The target is a YqcC family protein from Alteromonas, shown here as a sequence that may be one domain of it: MVNQVYQDMASAIETLVLLMDNEGLWPSTNSTDAEPSETALRSQVPFALDTMGFESWLAYVFIPKMKHILSAQMPIPSMSITPAAEQYFTQAPPAILDQLKTIDGLSSKANLNE

The site is a mostly helical surface with an adjoining loop. Facing it is an antibody Fv, numbered sequentially along each chain, which starts as: VH: EVQLVESGGGLVQPGGSLRLSCAASGFTVSKHGMHWVRQAPGKGLEWVGWIRLSAGSIDYADSVKGRFTISADTSKNTAYLQMNSLRAEDTAVYYCARTYGGIDYWGQGTLVTVSS VL: DIQMTQSPSSLSASVGDRVTITCRASQDISSILAWYQQKPGKAPKLLIYSASSLQSGVPSRFSGSGSGTDFTLTISSLQPEDFATYYCQQNNKLPLTFGQGTKVEIK

Predicted starting complex, target first:
């Protein structure tokens, strides 16, 4: 049941981790940043914008959720992250924006094949 | 102050095993990408692998995949490189390093010599 | 794997000279490239990250430029302490890869 879309998404998520880490954008590498509280992680606002920055949402909400979905072979959700990144991720490196576009495209592919 | 101190290098026979340690201070290993990079005598730098524990990410260079294992112990703030099935071409100084922007802090290195 | 090719492999220059080292990636790495300095018997030291960002504590005579596949490290006025080997490294995709190095010798 493992198909190419699951393998491609797993690789895409690991590339996002690498890019965020290597660009110094992973929030936990900044000694002054705190990890989000349990309450912040349970935000019902899209992308948790009321409780954390977009970088923190990627690191603490999106990436862990996607890794769980992929490891448990759960359905890949339909998603469109790039527009929010363009609006809220100030001065994101082009490589990270391109990677988010790739992830959005893979989620579309996964949902067309259902 | 950020510090990385490698230990555990030494002389080992081909086919043997060795475990390197990278003790960190001034930051938490689970919250940074931690890399192992090696340099054979008189040669350039070669990436060995990495762990980003908070993200659940681990990967290896093809030359060591299946033989080397990277891990970390958060209670000791230490990363490890377990090297099995060692070969002569694994002879090198092994550096541990962390990522922030680039690989911004390196340990002093520990020499591993694989020889009969 | 992304191959990184440095040029030249070695050079000799006088104190005060402008030195340029180039690095070419075998495929597009955006601007996700670092430069390191290594002196004999020492660990490498980060000079430049993200192609052009100067690491804290590095003298301003060092600068980096480029994007895509072609990158340059420049030392605007070479100093005696700049005798070292310089490496580029791509951080865009695993496995991380280094150039073969450029040895800078002071005449």
């Amino acid at each position: 049941m493992v198909n190419q879309v699951y393998q491609d998404m797993a690789s895409a998520i690991e590339t996002l981790v690498l890019l965020m880490d290597n660009e110094g954008l992973w929030p936990s590498t900044n000694s002054t940043d705190a990890e989000p509280s349990e309450t912040a992680l349970r935000s019902q606002v899209p992308f948790a914008l009321d409780t954390m920055g977009f970088e923190s949402w990627l690191a603490y909400v999106f990436i862990p959720k996607m890794k769980h979905i992929l490891s448990a072979q759960m359905p890949i959700p339909s998603m469109s992250i790039t527009p929010a990144a363009e609006q809220y991720f100030t001065q994101a490196p082009p490589a990270i924006l391109d990677q988010l576009k790739t992830i959005d495209g893979l989620s579309s592919k996964a949902n067309l094949n259902e | 102050e950020v510090q990385l101190v490698e230990s555990g290098g030494g002389l080992v026979q081909p086919g043997g095993s060795l475990r390197l340690s990278c003790a960190a201070s001034g930051f938490t290993v689970s919250k940074h990408g931690m890399h192992w990079v090696r340099q054979a005598p008189g040669k350039g730098l070669e990436w060995v692998g990495w762990i980003r524990l908070s993200a659940g990410s681990i990967d290896y260079a093809d030359s060591v995949k299946g033989r080397f294992t990277i891990s970390a112990d958060t209670s000791k703030n230490t990363a490890y490189l377990q090297m099995n099935s060692l070969r002569a071409e694994d002879t090198a100084v092994y550096y541990c390093a962390r990522t922030y922007g680039g690989i911004d802090y390196w340990g002093q290195g520990t020499l591993v010599t694989v020889s009969s | 794997d992304i191959q990184m090719t440095q040029s030249p492999s070695s050079l000799s220059a006088s104190v005060g000279d402008r030195v340029t080292i180039t690095c070419r990636a075998s495929q597009d790495i955006s601007s996700i490239l670092a430069w390191y300095q290594q002196k004999p018997g020492k660990a490498p030291k980060l000079l430049i990250y993200s192609a052009s960002s100067l690491q804290s504590g590095v003298p301003s005579r060092f600068s980096g430029s480029g994007s895509g596949t072609d990158f340059t490290l420049t030392i605007s006025s070479l100093q005696p302490e700049d005798f070292a080997t310089y490496y580029c490294q791509q951080n865009n995709k695993l496995p991380l890869t280094f150039g073969q190095g450029t040895k800078v010798e002071i005449k």

Every structure here is modelled, and every effect on binding comes from a calculation, with no experiment behind it.

Binder residues are marked heavy or light. At the outset, target Asp21 forms a salt bridge with heavy Arg52 and a hydrogen bond with the backbone of heavy Gly33, while heavy Trp50 covers target Val17 and Leu18. Each candidate is made from the best design so far, which we call the parent.

What happens if we put two aromatic rings into CDR-H1 with heavy Gly33Phe/His35Phe? Predicted binding is greatly reduced, and the parent stays. Heavy Gly33 bonds to target Asp21 through its backbone, whereas heavy His35 has no steady contact. The candidate cannot be placed reliably on the target. A ring may crowd the close approach that glycine allows, but we cannot separate the two changes.

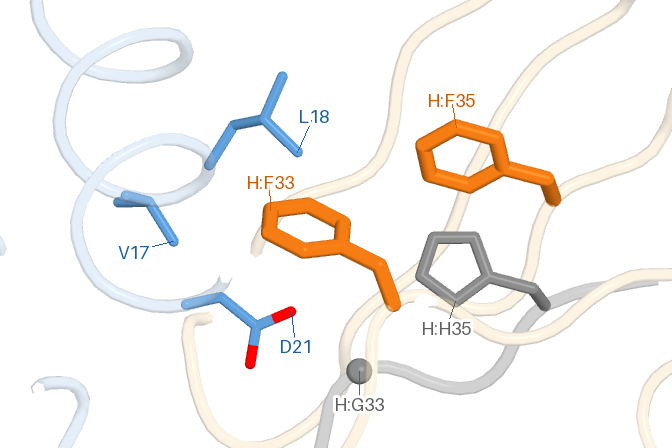
Heavy Gly33Phe/His35Phe is shown near target Val17, Leu18 and Asp21, with old side chains gray, new ones orange and target residues blue. Dashes in these pictures mark polar contacts in a single prediction; the text counts only contacts that most of the models share.

How does heavy Ser57Arg/Tyr100Phe fare? It is far less likely to bind, by the model, and is dropped. In the parent, heavy Ser57 in CDR-H2 hydrogen-bonds to target Glu14 and Lys67, and heavy Tyr100 in CDR-H3 rests against target Gly24 and Thr29. Arginine might suit the glutamate yet repel the lysine, although without a dependable complex that remains a guess.

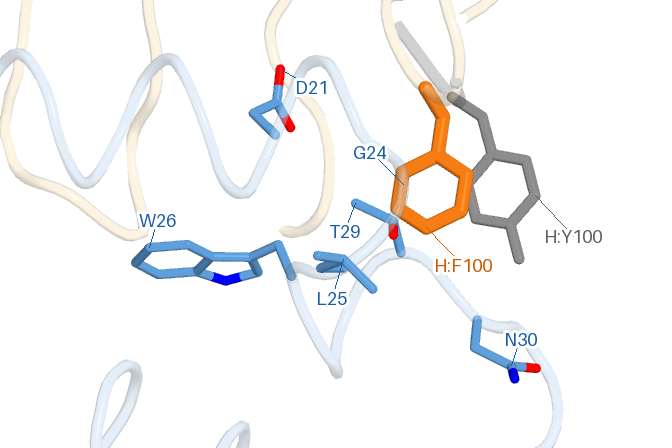
Heavy Tyr100Phe is laid onto the parent's pose near target Gly24, Trp26 and Thr29.

What about heavy Gly101Ser with light Asn92Glu, one change in each CDR3? This is expected to be a weaker binder, so neither is kept. Heavy Gly101 only grazes target Asp21, Asn22 and Gly24, and light Asn92 is just as loosely engaged around target Leu18 and Leu19. The candidate's position is uncertain, and such faint contacts do not explain the loss.

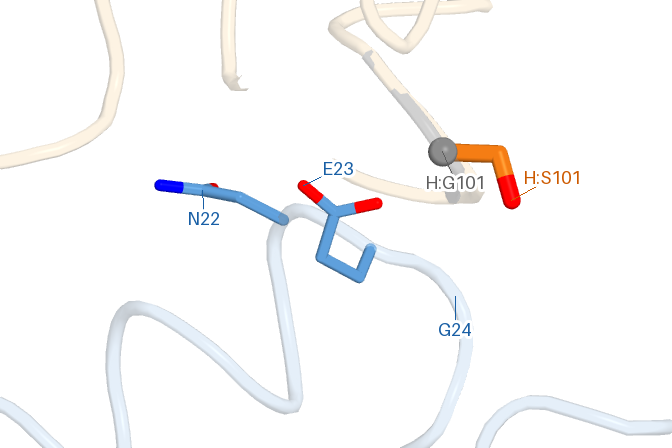
Heavy Gly101Ser is overlaid on the parent's pose beside target Asn22, Glu23 and Gly24.

What does light Ser50Asn do in CDR-L2? Predicted binding is essentially unchanged, and we keep the parent. The serine hardly reaches target Glu23, while the longer asparagine hydrogen-bonds to it. Heavy Thr99 also gains a bond to target Asp21 and loses its packing against target Asn22. A new hydrogen bond may bring little when both partners must give up water to form it.

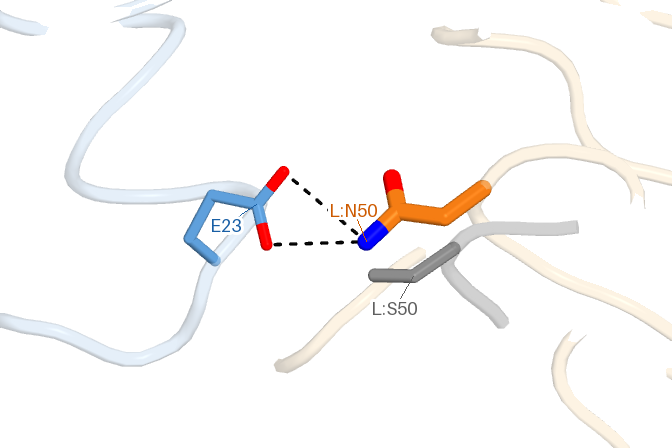
Light Ser50Asn is shown with target Glu23.

Suppose we make heavy Lys31Ala/His32Tyr in CDR-H1: what follows? The pair is predicted to be severely damaging and is discarded. Heavy Lys31 lies against target Ser28, and heavy His32 brushes target Asp21 and Thr29. No trustworthy arrangement emerges for the candidate. Lost lysine packing or a bulkier ring next to heavy Gly33 could be responsible.

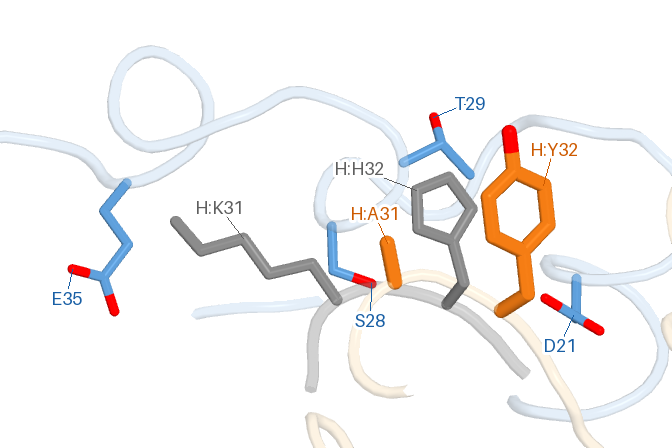
Heavy Lys31Ala/His32Tyr appears with target Asp21, Ser28 and Thr29.

Where does heavy Ser57His/Gly101Tyr leave us? It is about as likely to bind as the parent, by the model, and is not adopted. Heavy His57 trades the serine's hydrogen bonds for packing against target Ile13, Glu14, Val17 and Lys67, and heavy Tyr101 reaches target Glu23 and Gly24. Heavy Trp50 leaves target Asp21 and bonds to target Glu14, but that glutamate now also lies near the like charge of heavy Asp59. Gains and costs may cancel.

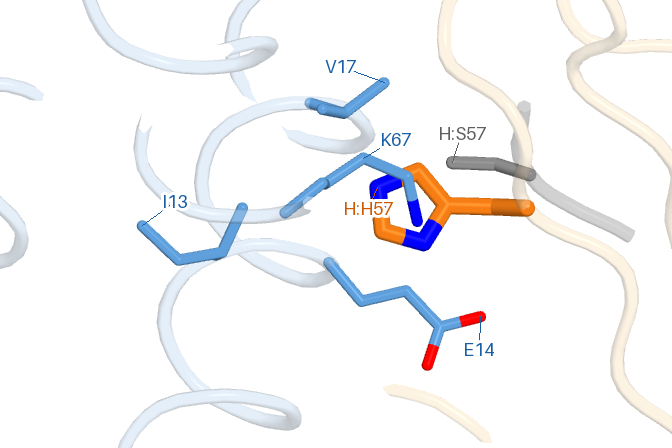
Heavy Ser57His is shown among target Ile13, Glu14, Val17 and Lys67.

What would you expect from heavy Ser54Arg with light Leu96Tyr? Predicted binding is reduced, and the parent stands. Heavy Ser54 sits at the fringe near target Trp26 and Ser28, while light Leu96 in CDR-L3 meets target Leu18. Tyrosine may fit that leucine contact poorly, but the model finds no convincing placement, and the arginine could equally be at fault.

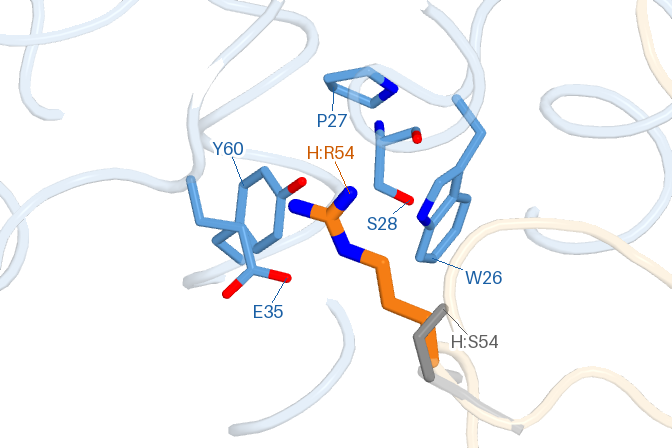
Heavy Ser54Arg is laid onto the parent's pose near target Trp26, Pro27 and Ser28.

And what of heavy Ser57Tyr alone? It is predicted to be advantageous, and this candidate becomes the parent. The serine's hydrogen bonds give way to a ring lying against target Ile13, Glu14, Val17 and Lys67. Heavy Trp50 again swaps its contact with target Asp21 for packing and a bond at target Glu14, heavy Asp59 nears the same glutamate, and heavy Thr99 loses contact with target Asn22.

Covering the nonpolar side chains and the carbon stems of the charged ones probably outweighs the costs. Histidine reaches the same residues without a gain, perhaps because it is more polar or because of its companion change.

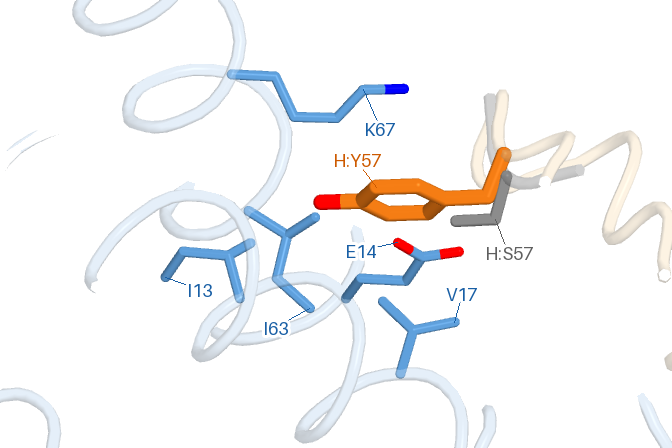
Heavy Ser57Tyr is shown with target Ile13, Glu14, Val17 and Lys67.

How does the model treat heavy Gly33Lys with light Leu94Phe? The candidate is expected to be a much weaker binder and is set aside. In the parent, light Leu94 touches target Glu14 and Leu18, and heavy Gly33 bonds to target Asp21. Lysine might seem a natural partner for that aspartate, but there may be no room for it. With no reliable complex, we cannot exclude trouble from the phenylalanine.

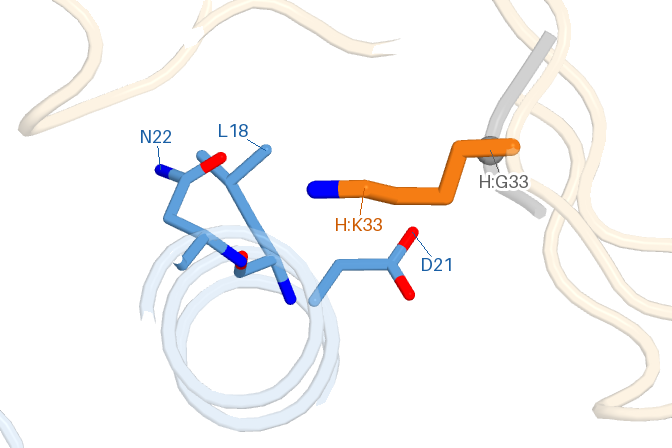
Heavy Gly33Lys is overlaid on the parent's pose near target Leu18, Asp21 and Asn22.

What if the changes are heavy Gly33Ala/Tyr57Thr? Predicted binding is sharply reduced, so both are rejected. Alanine adds only a methyl group where the backbone meets target Asp21, while threonine removes the ring spanning target Ile13, Glu14, Val17 and Lys67. The candidate finds no settled position, and either change could contribute.

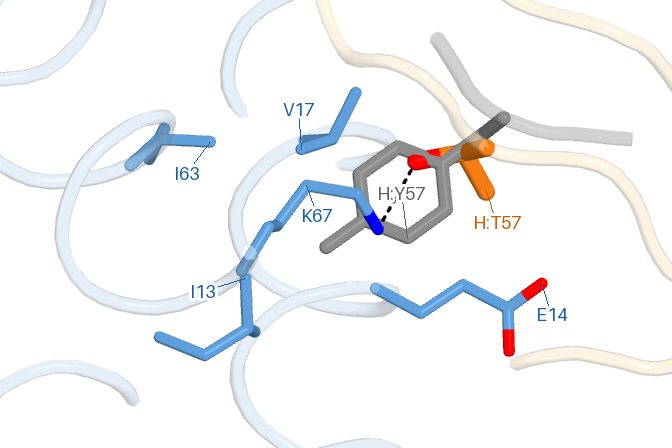
Heavy Tyr57Thr appears beside target Ile13, Glu14, Val17 and Lys67.

What comes of two conservative changes, heavy Arg52Lys with light Ile32Val? This candidate is more likely to bind, by the model, and both carry forward. Heavy Lys52 keeps the arginine's salt bridge to target Asp21 and its packing against target Val17 and Trp26. In CDR-L1, light Val32 touches target Leu19, whereas the isoleucine touches target Ala95.

Meanwhile, heavy Thr99 settles against target Asp21 and Asn22, and heavy Tyr100 bonds to the backbone of target Gly24. Smaller side chains may let the surfaces seat more closely, though neither change can claim the credit alone.

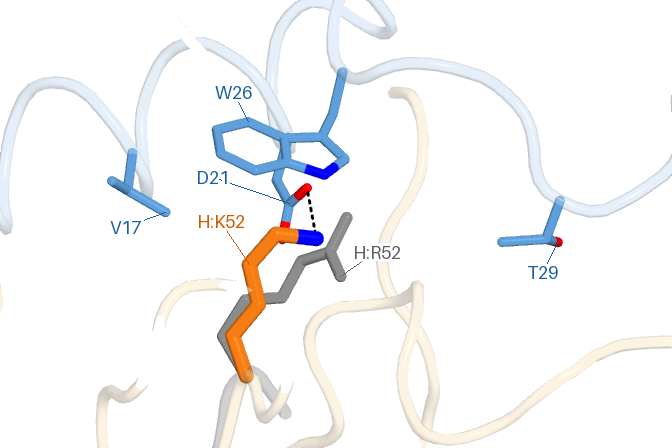
Heavy Arg52Lys is shown with target Val17, Asp21 and Trp26.

How about heavy Gly33Tyr with light Val32Glu? The combination is predicted to be highly damaging, and the parent remains. It puts a large ring at the backbone contact with target Asp21 and a charge where valine meets target Leu19. Crowding and an acid against a nonpolar surface are both plausible costs, but there is no dependable structure to check.

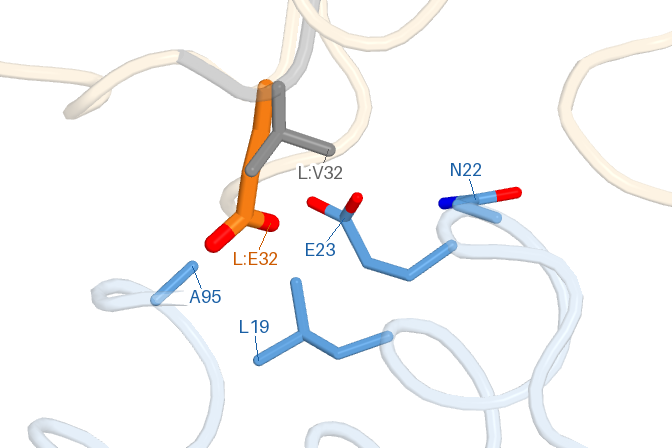
Light Val32Glu is laid onto the parent's pose near target Leu19, Asn22, Glu23 and Ala95.

What happens when heavy Tyr57Leu/Tyr100Phe replaces two tyrosines? The pair is predicted to be tolerated, without displacing the parent. Heavy Leu57 still covers target Glu14 and Val17, but gives up target Ile13, Lys67 and a bond to the Glu14 backbone. Heavy Phe100 stays against target Gly24 while losing bonds to the backbones of target Gly24 and Trp26.

Nonpolar coverage thus seems to matter more than either hydroxyl. This also casts suspicion on arginine in the earlier heavy Ser57Arg/Tyr100Phe, though the parent differs.

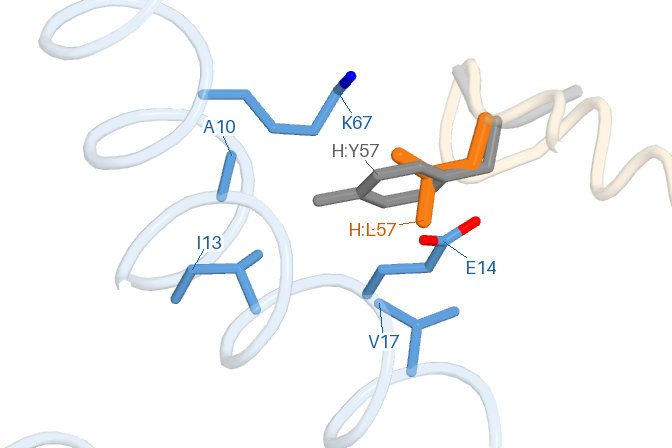
Heavy Tyr57Leu is shown near target Ile13, Glu14, Val17 and Lys67.

What do we get from heavy Ala55Thr with light Ser30Phe? Predicted binding stays about level, and neither is retained. Light Phe30 extends the serine's contact with target Ala95 to target Pro94 and Asp98. Heavy Thr55 keeps target Trp26 and its backbone bond to target Lys67 but loses target Val17, and heavy Gly56 loses its own bond to that lysine. A gain at one edge may offset a loss at the other.

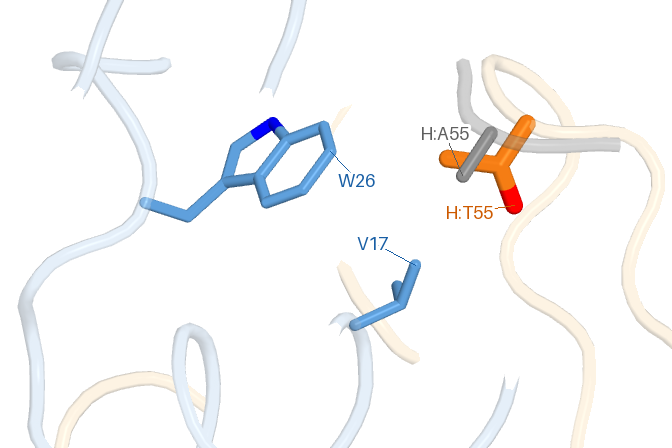
Heavy Ala55Thr appears with target Val17 and Trp26.

How does heavy Lys52Arg/Tyr57Thr compare with the parent? It is expected to be a weaker binder and is not kept. Heavy Arg52 makes the same contacts as the lysine. Heavy Thr57 touches target Glu14 and hydrogen-bonds to target Lys67, but no longer covers target Ile13 or Val17, and heavy Gly56 loses its bond to target Lys67.

Uncovering target Val17, which both tyrosine and leucine reach, is a plausible cost, though the arginine may share the blame. Since threonine permits a defined complex here, alanine looks more suspect in heavy Gly33Ala/Tyr57Thr.

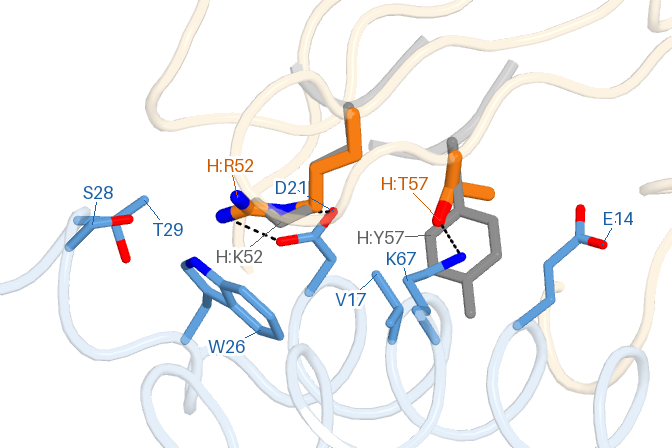
Heavy Lys52Arg/Tyr57Thr is shown with target Glu14, Val17, Asp21, Trp26 and Lys67.

What if we add one acid and remove another, with heavy Gly33Glu/Asp59Ser? The candidate is much less likely to bind, by the model, and we stay with the parent. Removing heavy Asp59 should ease repulsion from target Glu14, but heavy Glu33 brings both bulk and negative charge toward target Asp21. No reliable complex results, so the value of the serine alone remains unknown.

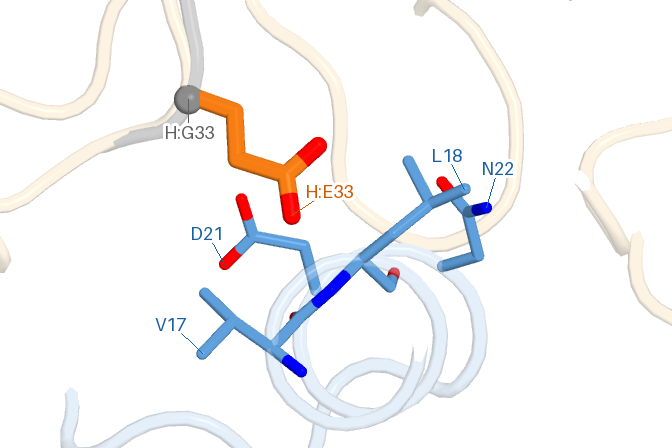
Heavy Gly33Glu is overlaid on the parent's pose near target Val17, Leu18, Asp21 and Asn22.

What is the effect of heavy Gly101Arg with light Asn91Gly? Predicted binding is improved, and this becomes the parent. The backbone-to-backbone hydrogen bond at heavy position 101 moves from target Asp21 to target Asn22. Light Gly91 gives up the asparagine's packing and backbone bond with target Asn22, and now only skims the surface. Heavy Thr99 exchanges its packing for a hydrogen bond to target Asp21, and heavy Tyr100 loses its bond to target Gly24.

The arginine shows no salt bridge, and the contacts do not fully explain the gain. Trimming the light side chain may let CDR-H3 settle around target Asn22, but the result belongs to the pair.

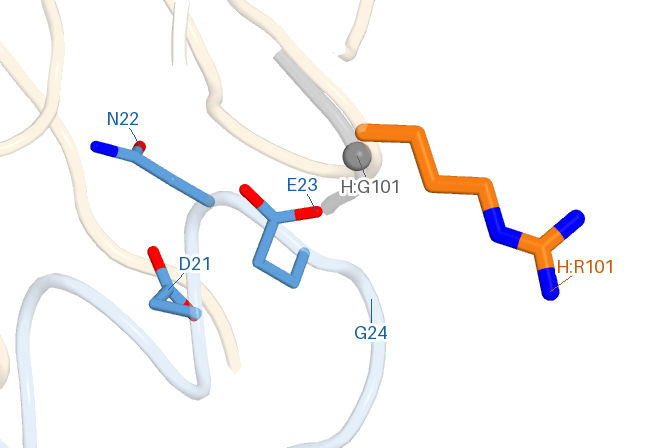
Heavy Gly101Arg is shown beside target Asp21, Asn22, Glu23 and Gly24.

What does light Ser30Tyr/Asn92Gly bring? Predicted binding is about the same, so the parent is retained. Light Tyr30 loses the serine's bond to the backbone of target Ala95, but lies against target Pro94, Ala95 and Asp98 and hydrogen-bonds to that aspartate. Light position 92 remains marginal with either residue. As with phenylalanine, a ring at light position 30 adds contact without an evident net benefit.

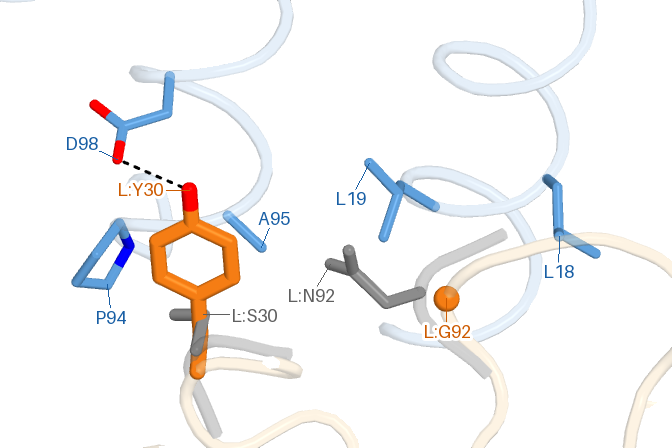
Light Ser30Tyr/Asn92Gly appears with target Leu18, Leu19, Pro94, Ala95 and Asp98.

The best design overall carries heavy Arg52Lys/Ser57Tyr/Gly101Arg and light Ile32Val/Asn91Gly. Its interface is modelled with confidence, and it is expected to be a far stronger binder than the starting design. Its sequence is: VH: EVQLVESGGGLVQPGGSLRLSCAASGFTVSKHGMHWVRQAPGKGLEWVGWIKLSAGYIDYADSVKGRFTISADTSKNTAYLQMNSLRAEDTAVYYCARTYRGIDYWGQGTLVTVSS VL: DIQMTQSPSSLSASVGDRVTITCRASQDISSVLAWYQQKPGKAPKLLIYSASSLQSGVPSRFSGSGSGTDFTLTISSLQPEDFATYYCQQGNKLPLTFGQGTKVEIK

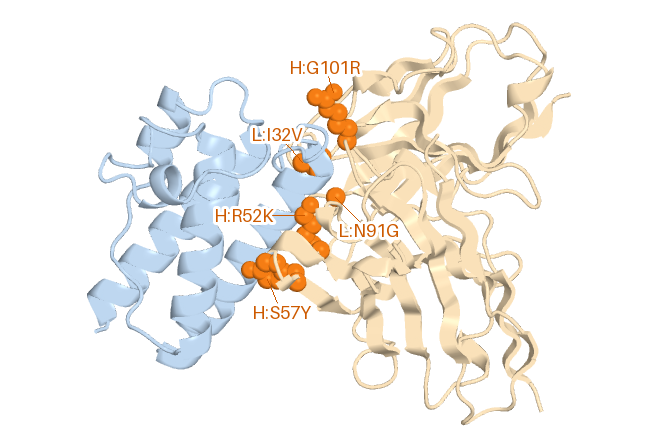
The whole final complex shows the target in pale blue, the binder in pale orange and the side chains that differ from the start as orange spheres.

So what does this target want from a binder? The predictions favor a close polar fit around target Asp21, with a salt bridge from heavy Lys52 and hydrogen bonds from heavy Thr99 and the heavy Gly33 backbone. Next door, they favor backbone bonds from heavy Arg101 and Gly102 to target Asn22, with glycine at light position 91.

Around that center, they favor nonpolar coverage. Heavy position 57 suits tyrosine, or apparently leucine, over target Glu14 and Val17. Heavy Trp50 and light Leu94 and Leu96 surround target Leu18, light Val32 meets target Leu19, and an aromatic ring at heavy position 100 rests on target Gly24. The backbones of heavy Ala55 and Gly56 hold target Lys67.

Above all, the predictions argue against replacing heavy Gly33: every candidate that does so fares far worse, although each also carries a second change. They likewise suggest caution with its CDR-H1 neighbors and with arginine or a small polar residue at heavy position 57, and they offer little reward for simply adding contacts at the rim.